The target is Cas2 from Negativicutes, a CRISPR-associated endoribonuclease, and the binder is a 123-residue nanobody.

Target sequence: MKKFIVLIIYDIVDNKIRLKMVKCLERYGVRVQKSAFEALLNRKQYDAMIRQCSRLINPNIDSLRIYILDDLVKIYTWGIGERKEQDCVIL

Starting nanobody: QVQLVETGGGLVQAGGSLRLSCVASGGTFELLTVGWFRQAPGKERDFVAGINLGDGNTYYQDSVKGRFTISRDNAKNTVYLQMNSLKPEDTAVYYCKALALYTDPYVLVEYVWGRGTLVTVSS

Predicted complex (target, then binder):
């Protein structure tokens, strides 16, 4: 199956729900910021991920943002993104 | 491409009721979430009510809790907003918004907005 890069960004108010989002997204990708994951997914994995993650969002107070990135996108990183740092940049 | 059409808006006196409908059509898709938003004159578009279609969980802005109910019709790709005990401050254009998962492998997730339906609540 063809794979594509997905960037998942969220803002979740409740700490317990935020932890559930982290646990969910760790099955699919890598944490690149405190509230952001990158994943390399096929269509089946993507569909499973979005179904699980959408359940965790309270649309009154939370947000979920997903970007589907093509091969032509260039990603620049500085700090933890290039090296494994012990602290996350996003609080 | 999925299209959303809202119906059921109109003029109603304070204390009255309206039921809005949001009908989704156009192609092969699954709706994951549906929400109602409203925009009063001179105001930003605000969340009103939402439903996750996978688990049935519902969410409401505090100002509408107990007065508004979001629901769905399993057979018709339709989500409703029952609005009871309407107040003049509920006057707005009401929009539905959906998160759609397409069978097309190149369109994976899309937020779709309806065109809106006007609700006017007179005092």
């Amino acid at each position: 199956m063809k794979k594509f890069i997905v960037l998942i960004i969220y803002d979740i108010v409740d700490n317990k729900i935020r932890l559930k989002m982290v646990k969910c997204l760790e099955r699919y990708g890598v944490r690149v910021q405190k509230s952001a994951f990158e994943a390399l997914l096929n269509r089946k994995q993507y569909d499973a991920m979005i179904r699980q993650c959408s359940r965790l969002i309270n649309p009154n107070i939370d947000s979920l943002r997903i970007y589907i990135l093509d091969d032509l996108v260039k990603i620049y990183t500085w700090g933890i993104g290039e090296r494994k740092e012990q602290d996350c940049v996003i609080l | 491409q999925v299209q959303l059409v809202e119906t059921g808006g109109g003029l109603v006196q304070a204390g009255g009721s309206l039921r809005l409908s949001c009908v989704a059509s156009g192609g092969t898709f699954e709706l994951l979430t549906v929400g109602w938003f409203r925009q009063a004159p001179g105001k930003e578009r605000d969340f009103v009510a939402g439903i996750n279609l996978g688990d049935g969980n519902t969410y409401y802005q505090d100002s509408v809790k107990g007065r508004f109910t979001i629901s769905r019709d399993n057979a018709k790709n339709t989500v409703y907003l029952q609005m009871n005990s309407l107040k003049p401050e509920d006057t707005a254009v009401y929009y539905c918004k959906a998160l759609a998962l397409y069978t097309d492998p190149y369109v994976l997730v899309e937020y779709v907005w309806g065109r809106g339906t006007l609700v006017t609540v007179s005092s």

The site on Cas2 comprises a helical face including Arg43, Tyr46, Asp47, Ile50, Arg51, Ser54 and Arg55, a loop from Ile57 to Asp62, and a strand carrying Ser63, Leu64, Ile66 and Ile68. Numbering is sequential along each chain, without an antibody scheme. All structures and binding effects here are computed, not measured, and may be mistaken.

Each candidate adds nanobody mutations to the incumbent, the best design so far.

## Candidate 1

Does D104S+Y106R+V107G help or hurt?

Prediction: It hurts badly. In CDR3, Asp104's backbone hydrogen-bonds to target Arg43, Val107 grazes that arginine, and Tyr106 has no steady partner. The variant has no reliable pose, and these few contacts do not explain why.

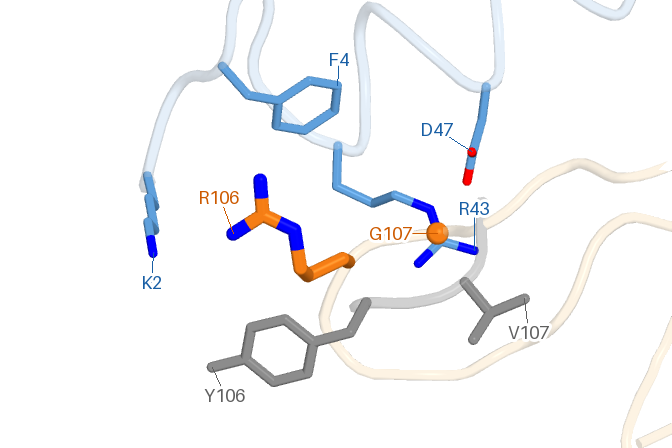
V107G and Y106R overlaid on the earlier pose near target Arg43 and Asp47, with old side chains gray, new ones orange and target residues blue. The close-ups each come from a single predicted structure, whose polar contacts are dashed; the text counts only contacts that most of the models share.

## Candidate 2

Would you expect L32I+Y59F+L101F to destabilise the complex?

Prediction: Yes, severely, leaving no convincing pose. Leu32 in CDR1 and Leu101 in CDR3 lie against target Ile50 and Arg51, while Tyr59 in CDR2 rests on target Asn58 and Pro59. The replacements are all hydrophobic, so shape or the missing hydroxyl may matter.

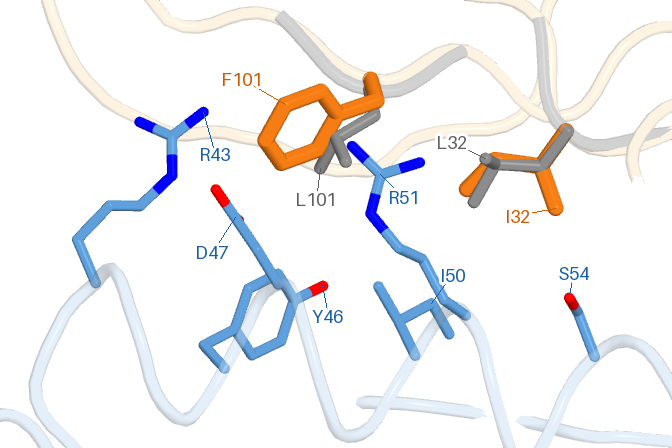
L101F and L32I overlaid on the earlier pose near target Asp47, Ile50 and Arg51.

## Candidate 3

Would L32T+D104Y+P105E help or hurt the interaction?

Prediction: Hurt. Threonine offers less nonpolar surface than Leu32 to target Ile50, while the other mutations alter CDR3 beside target Arg43. No dependable pose emerges, and the blame cannot be divided.

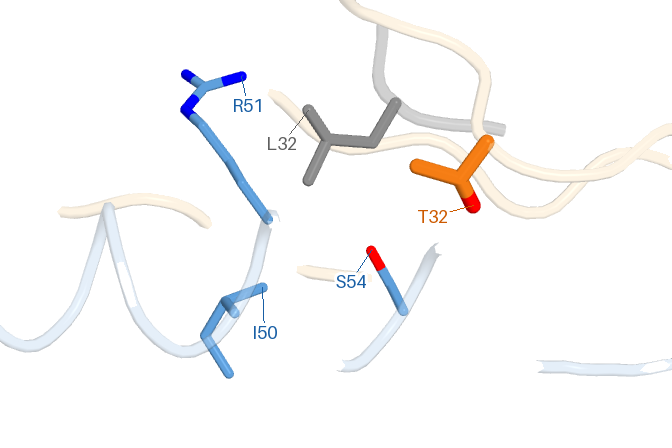
L32T beside target Ile50, Arg51 and Ser54.

## Candidate 4

Does D55S+L101H+D104S hold onto the target as well as the incumbent?

Prediction: Yes, and better. Leu101 only packed against the helix; His101 hydrogen-bonds to target Tyr46 and Asp47 while still touching Ile50, plausibly suiting this partly polar patch. Ser55 in CDR2 settles against target Arg55, which Asp55 only brushed, and Ser104 gives up the bond to target Arg43.

The pose shifts: Thr33 reaches target Pro59 and Asn52 gains a bond to the target's Arg55 backbone, while Leu108 leaves target Phe4 and Arg43. All three mutations share the credit and carry forward.

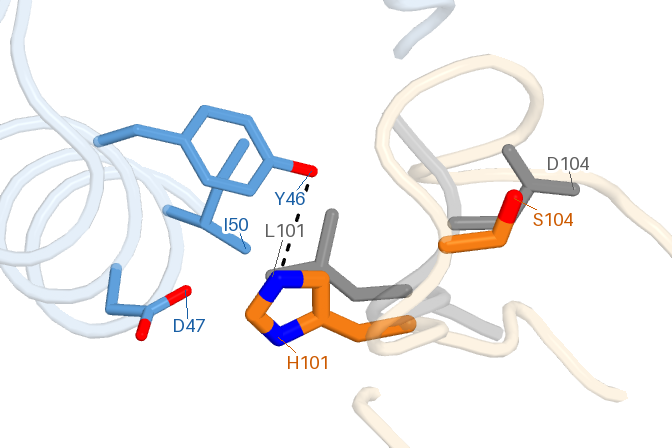
L101H and D104S near target Tyr46, Asp47 and Ile50, with the old binder overlaid on the new pose.

## Candidate 5

True or false: Y59I+Y111Q binds less tightly than the incumbent.

Prediction: True, far less tightly. Tyr59 covers target Asn58 and Pro59; Tyr111 in CDR3 touches target Ser63 and hydrogen-bonds to the target's Asp62 backbone. With both rings gone, the model finds no settled pose.

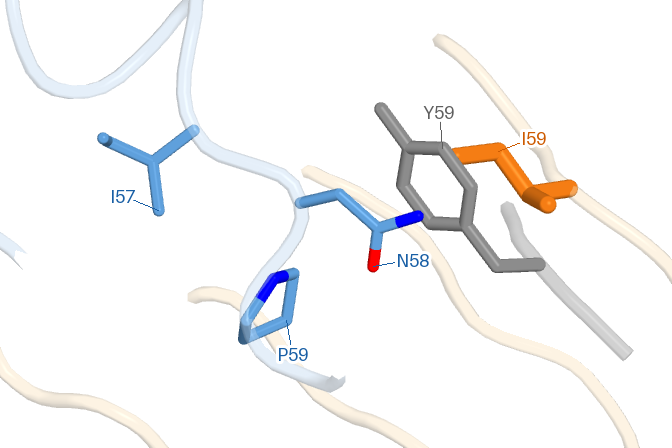
Y59I beside target Ile57, Asn58 and Pro59.

## Candidate 6

Does Y59M+Y106H help or hurt?

Prediction: It hurts greatly, and the pose becomes uncertain. Tyr106 has no lasting target contact, so suspicion falls on position 59, where flexible methionine may poorly replace a flat ring against target Pro59.

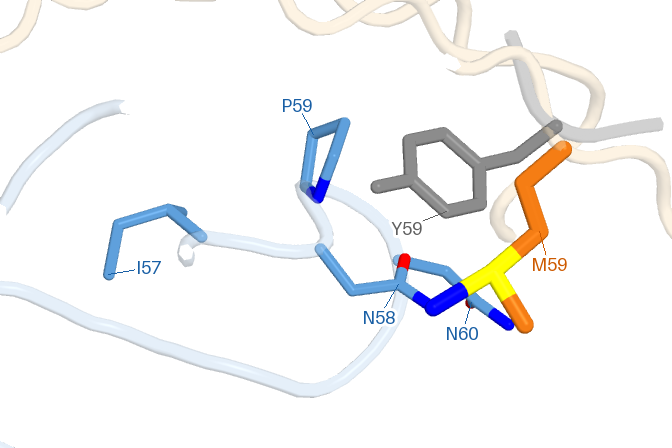
Y59M beside target Asn58, Pro59 and Asn60.

## Candidate 7

Would you expect G54W+L108N to destabilise the complex?

Prediction: Yes, markedly, with no trustworthy pose. Gly54 in CDR2 bonds to target Arg55 through its backbone, and a rigid, bulky tryptophan might disturb that. Leu108 has no steady target contact by now, though it could support its own loop.

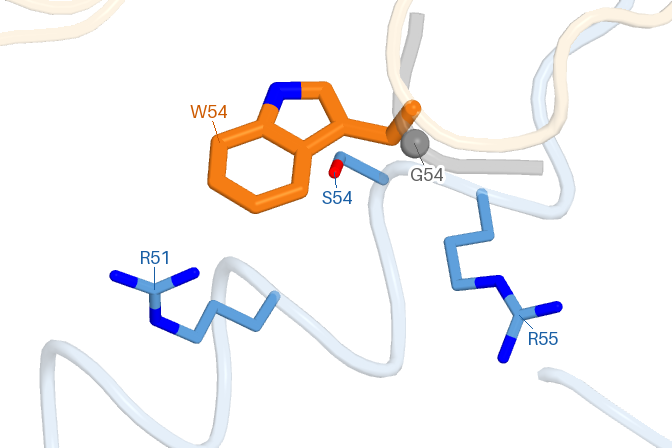
G54W near target Arg51, Ser54 and Arg55.

## Candidate 8

Would I51Q+Y111M help or hurt the interaction?

Prediction: Hurt, heavily; no clear pose remains. Methionine lacks the ring and hydroxyl that Tyr111 offers target Asp62 and Ser63. Ile51 in CDR2 hardly reaches target Pro59, so a polar replacement might instead upset the nanobody's own packing.

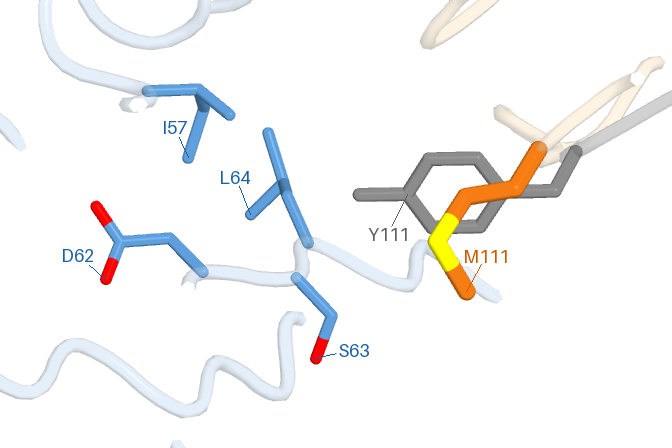
Y111M near target Asp62, Ser63 and Leu64.

## Candidate 9

Does Y59D+H101Y+L108Y hold on as well as the incumbent?

Prediction: No, much less well. The mutations remove the ring on target Pro59, replace the histidine bonded to target Tyr46 and Asp47, and enlarge the disengaged Leu108. Without a credible pose, their effects are inseparable.

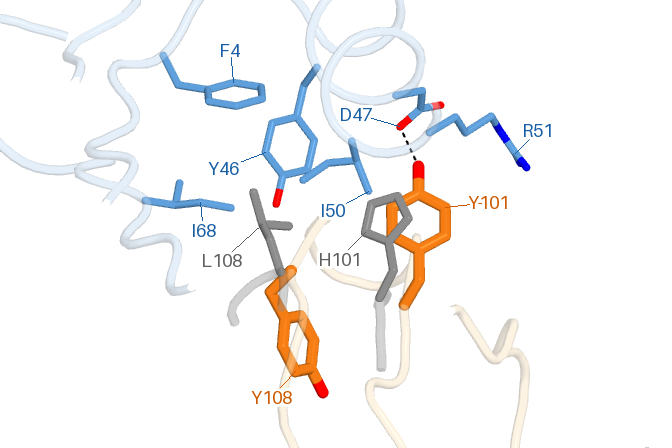
H101Y and L108Y near target Tyr46, Asp47, Ile50 and Ile68.

## Candidate 10

True or false: G54R+Y102R binds less tightly than the incumbent.

Prediction: False; binding is roughly equal. Arg54 keeps the backbone bond to target Arg55 and adds packing there, but brings positive charge near target Arg51, perhaps cancelling the gain. Arg102 loses Tyr102's faint touch on target Arg43. Position 54 can evidently accept a long side chain, but the incumbent stays.

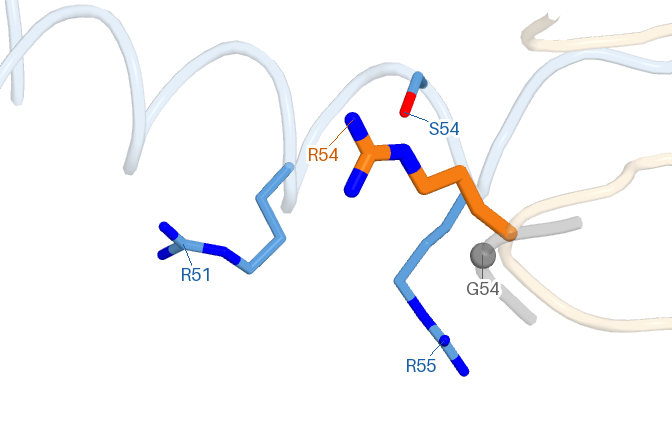
G54R near target Arg51, Ser54 and Arg55.

## Candidate 11

Does G50A+Y59E+L108H help or hurt?

Prediction: It hurts considerably, leaving the pose unresolved. Glutamate puts charge where Tyr59 covered target Pro59, and alanine adds a methyl where Gly50 skims the same proline. Either could disrupt that patch; Leu108 has no stable contact to lose.

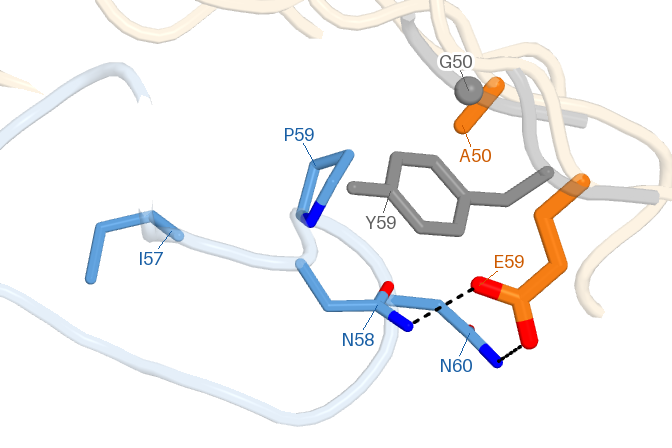
Y59E and G50A near target Asn58, Pro59 and Asn60.

## Candidate 12

Would you expect N52D+P105R to destabilise the complex?

Prediction: Yes, strongly, and no firm pose survives. Asn52 in CDR2 hydrogen-bonds to the target backbone at Ser54, Arg55 and Ile57. Aspartate lacks the amide donor that backbone carbonyls need, a likely cost. Pro105 has no steady partner, but replacing it may loosen CDR3.

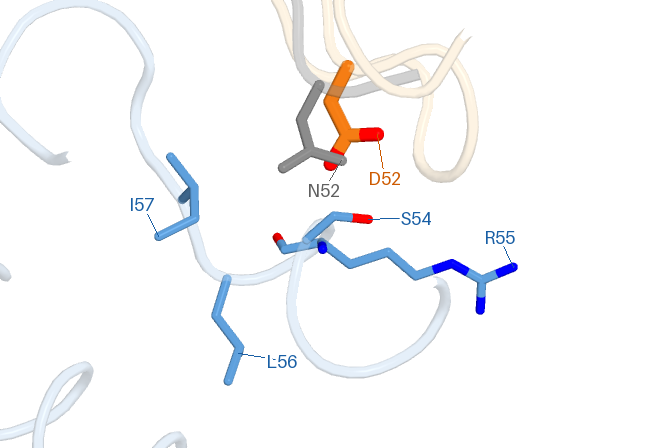
N52D beside target Ser54, Arg55 and Ile57.

## Candidate 13

Would T103L+V107G help or hurt the interaction?

Prediction: Help. Thr103 only grazed target Arg43, and Val107 had no regular partner. Now the backbones of Leu103 and Gly107 hydrogen-bond to target Arg43 and Tyr46, respectively, suggesting that CDR3 sits better. Both carry forward. V107G also appeared in candidate 1, so its context seems to matter.

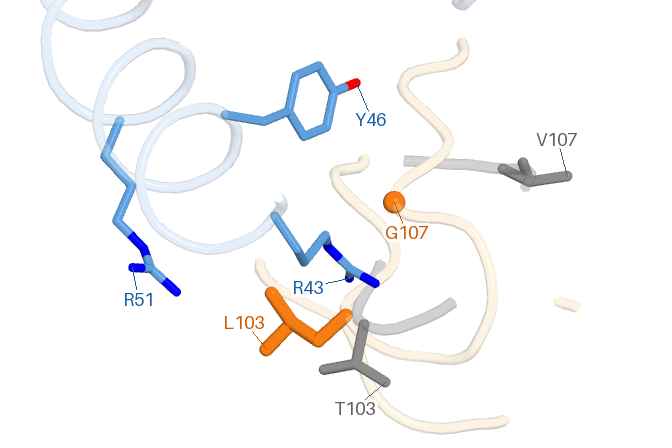
V107G and T103L near target Arg43 and Tyr46, with the old binder overlaid on the new pose.

## Candidate 14

Does S55D+H101Y hold on as well as the incumbent?

Prediction: No, far less well. Like histidine, Tyr101 bonds to target Asp47 and touches Ile50, but it packs against Tyr46 instead of Asp47. Glu30 in CDR1 loses its packing on target Arg51, while serine and aspartate at position 55 both just skim target Arg55. The larger ring may strain the fit, though these contacts hardly explain so large a loss.

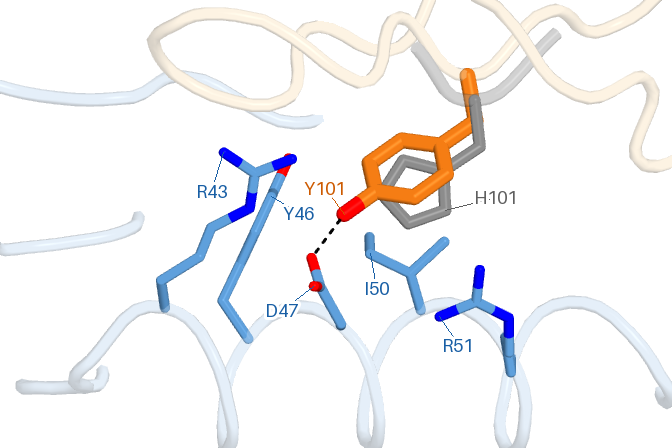
H101Y beside target Tyr46, Asp47 and Ile50.

## Candidate 15

True or false: N52D+S55P+Y59W binds less tightly than the incumbent.

Prediction: True, by a wide margin, with no well-defined pose. CDR2 loses the Asn52 amide facing the target backbone, gains a constraining proline near target Arg55, and presents a larger ring to target Pro59. Any of these could be responsible.

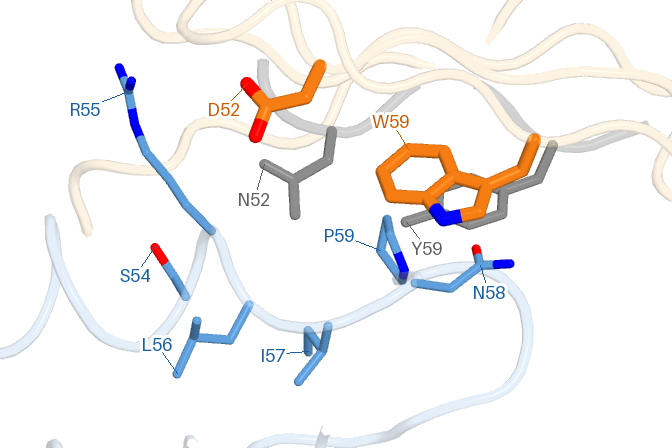
Y59W and N52D along the target from Ser54 to Pro59.

## Candidate 16

Does T33H+Y111R help or hurt?

Prediction: It hurts sharply. His33 in CDR1 keeps threonine's packing on target Ile57 and Pro59 and adds a bond to the target's Ser54 backbone. However, neighbouring Leu32 leaves target Ile50, and Arg111 loses tyrosine's now light contact with target Asp62, Ser63 and Leu64. The extra bond apparently cannot compensate.

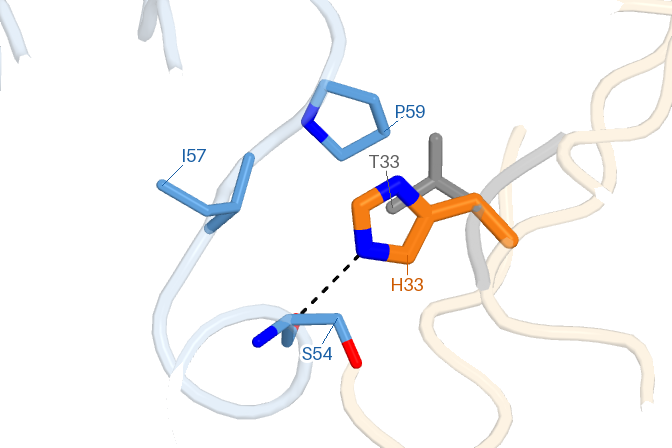
T33H near target Ser54, Ile57 and Pro59.

## Candidate 17

Would you expect G54S+S55N+Y59E to destabilise the complex?

Prediction: Yes, substantially; the pose cannot be pinned down. Two mutations alter the turn facing target Arg55. Since position 54 tolerated arginine, losing Tyr59's ring against target Pro59 is a likelier cause, though not an isolated one.

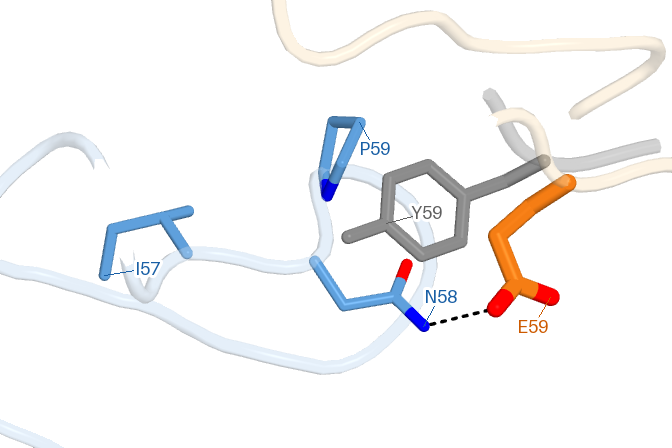
Y59E beside target Ile57, Asn58 and Pro59.

## Candidate 18

Would Y102D+Y106R help or hurt the interaction?

Prediction: Help. Tyr102 only brushed target Arg43; now the backbones of both Asp102 and Ser104 hydrogen-bond to it. Aspartate's negative charge may suit that neighbourhood, although no salt bridge appears. Arg106, like the tyrosine before it, scarcely touches target Arg43 and Ile68. Both mutations are kept.

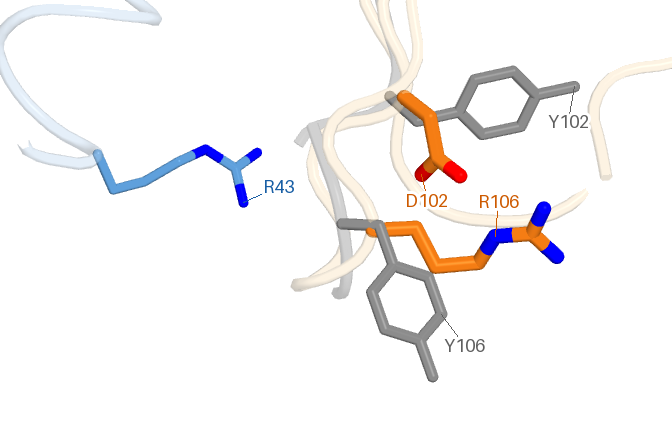
Y106R and Y102D near target Arg43.

## What this target wants

Candidate 18 is the best overall, with a confidently modelled interface and far better predicted binding than the start. It carries D55S+L101H+Y102D+T103L+D104S+Y106R+V107G.

Final nanobody: QVQLVETGGGLVQAGGSLRLSCVASGGTFELLTVGWFRQAPGKERDFVAGINLGSGNTYYQDSVKGRFTISRDNAKNTVYLQMNSLKPEDTAVYYCKALAHDLSPRGLVEYVWGRGTLVTVSS

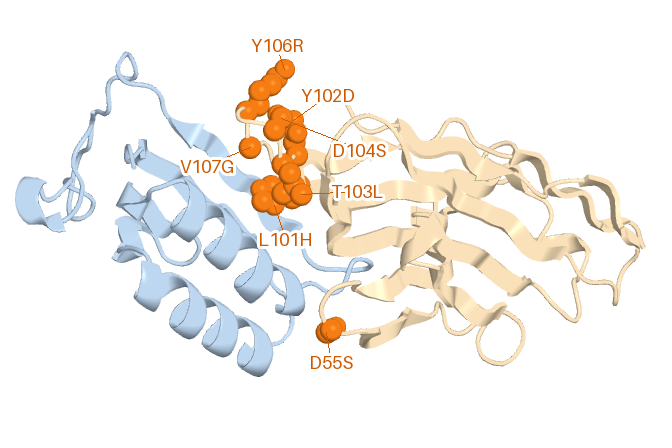
The final complex, with Cas2 pale blue, the nanobody pale orange and side chains changed from the start as orange spheres.

Along the helix, the predictions favor a CDR3 that offers its backbone: residues 102 to 105 bond to target Arg43, and Gly107 to target Tyr46. They favor compact, polar His101 against target Asp47, nonpolar Leu32 and Val109 on target Ile50, and acidic Glu30 in a salt bridge with target Arg51.

Beyond the helix, they favor Asn52's amide facing the target backbone, small Thr33 against target Ile57 and Pro59, Tyr59's ring on target Asn58 and Pro59, and Tyr111, which ends up bonded to the target's Leu64 backbone.

They disfavor replacing Tyr59 or Tyr111, making position 52 acidic, and putting larger rings at position 101. Every candidate that did so fared much worse, but each carried other mutations, so these cautions remain inferences.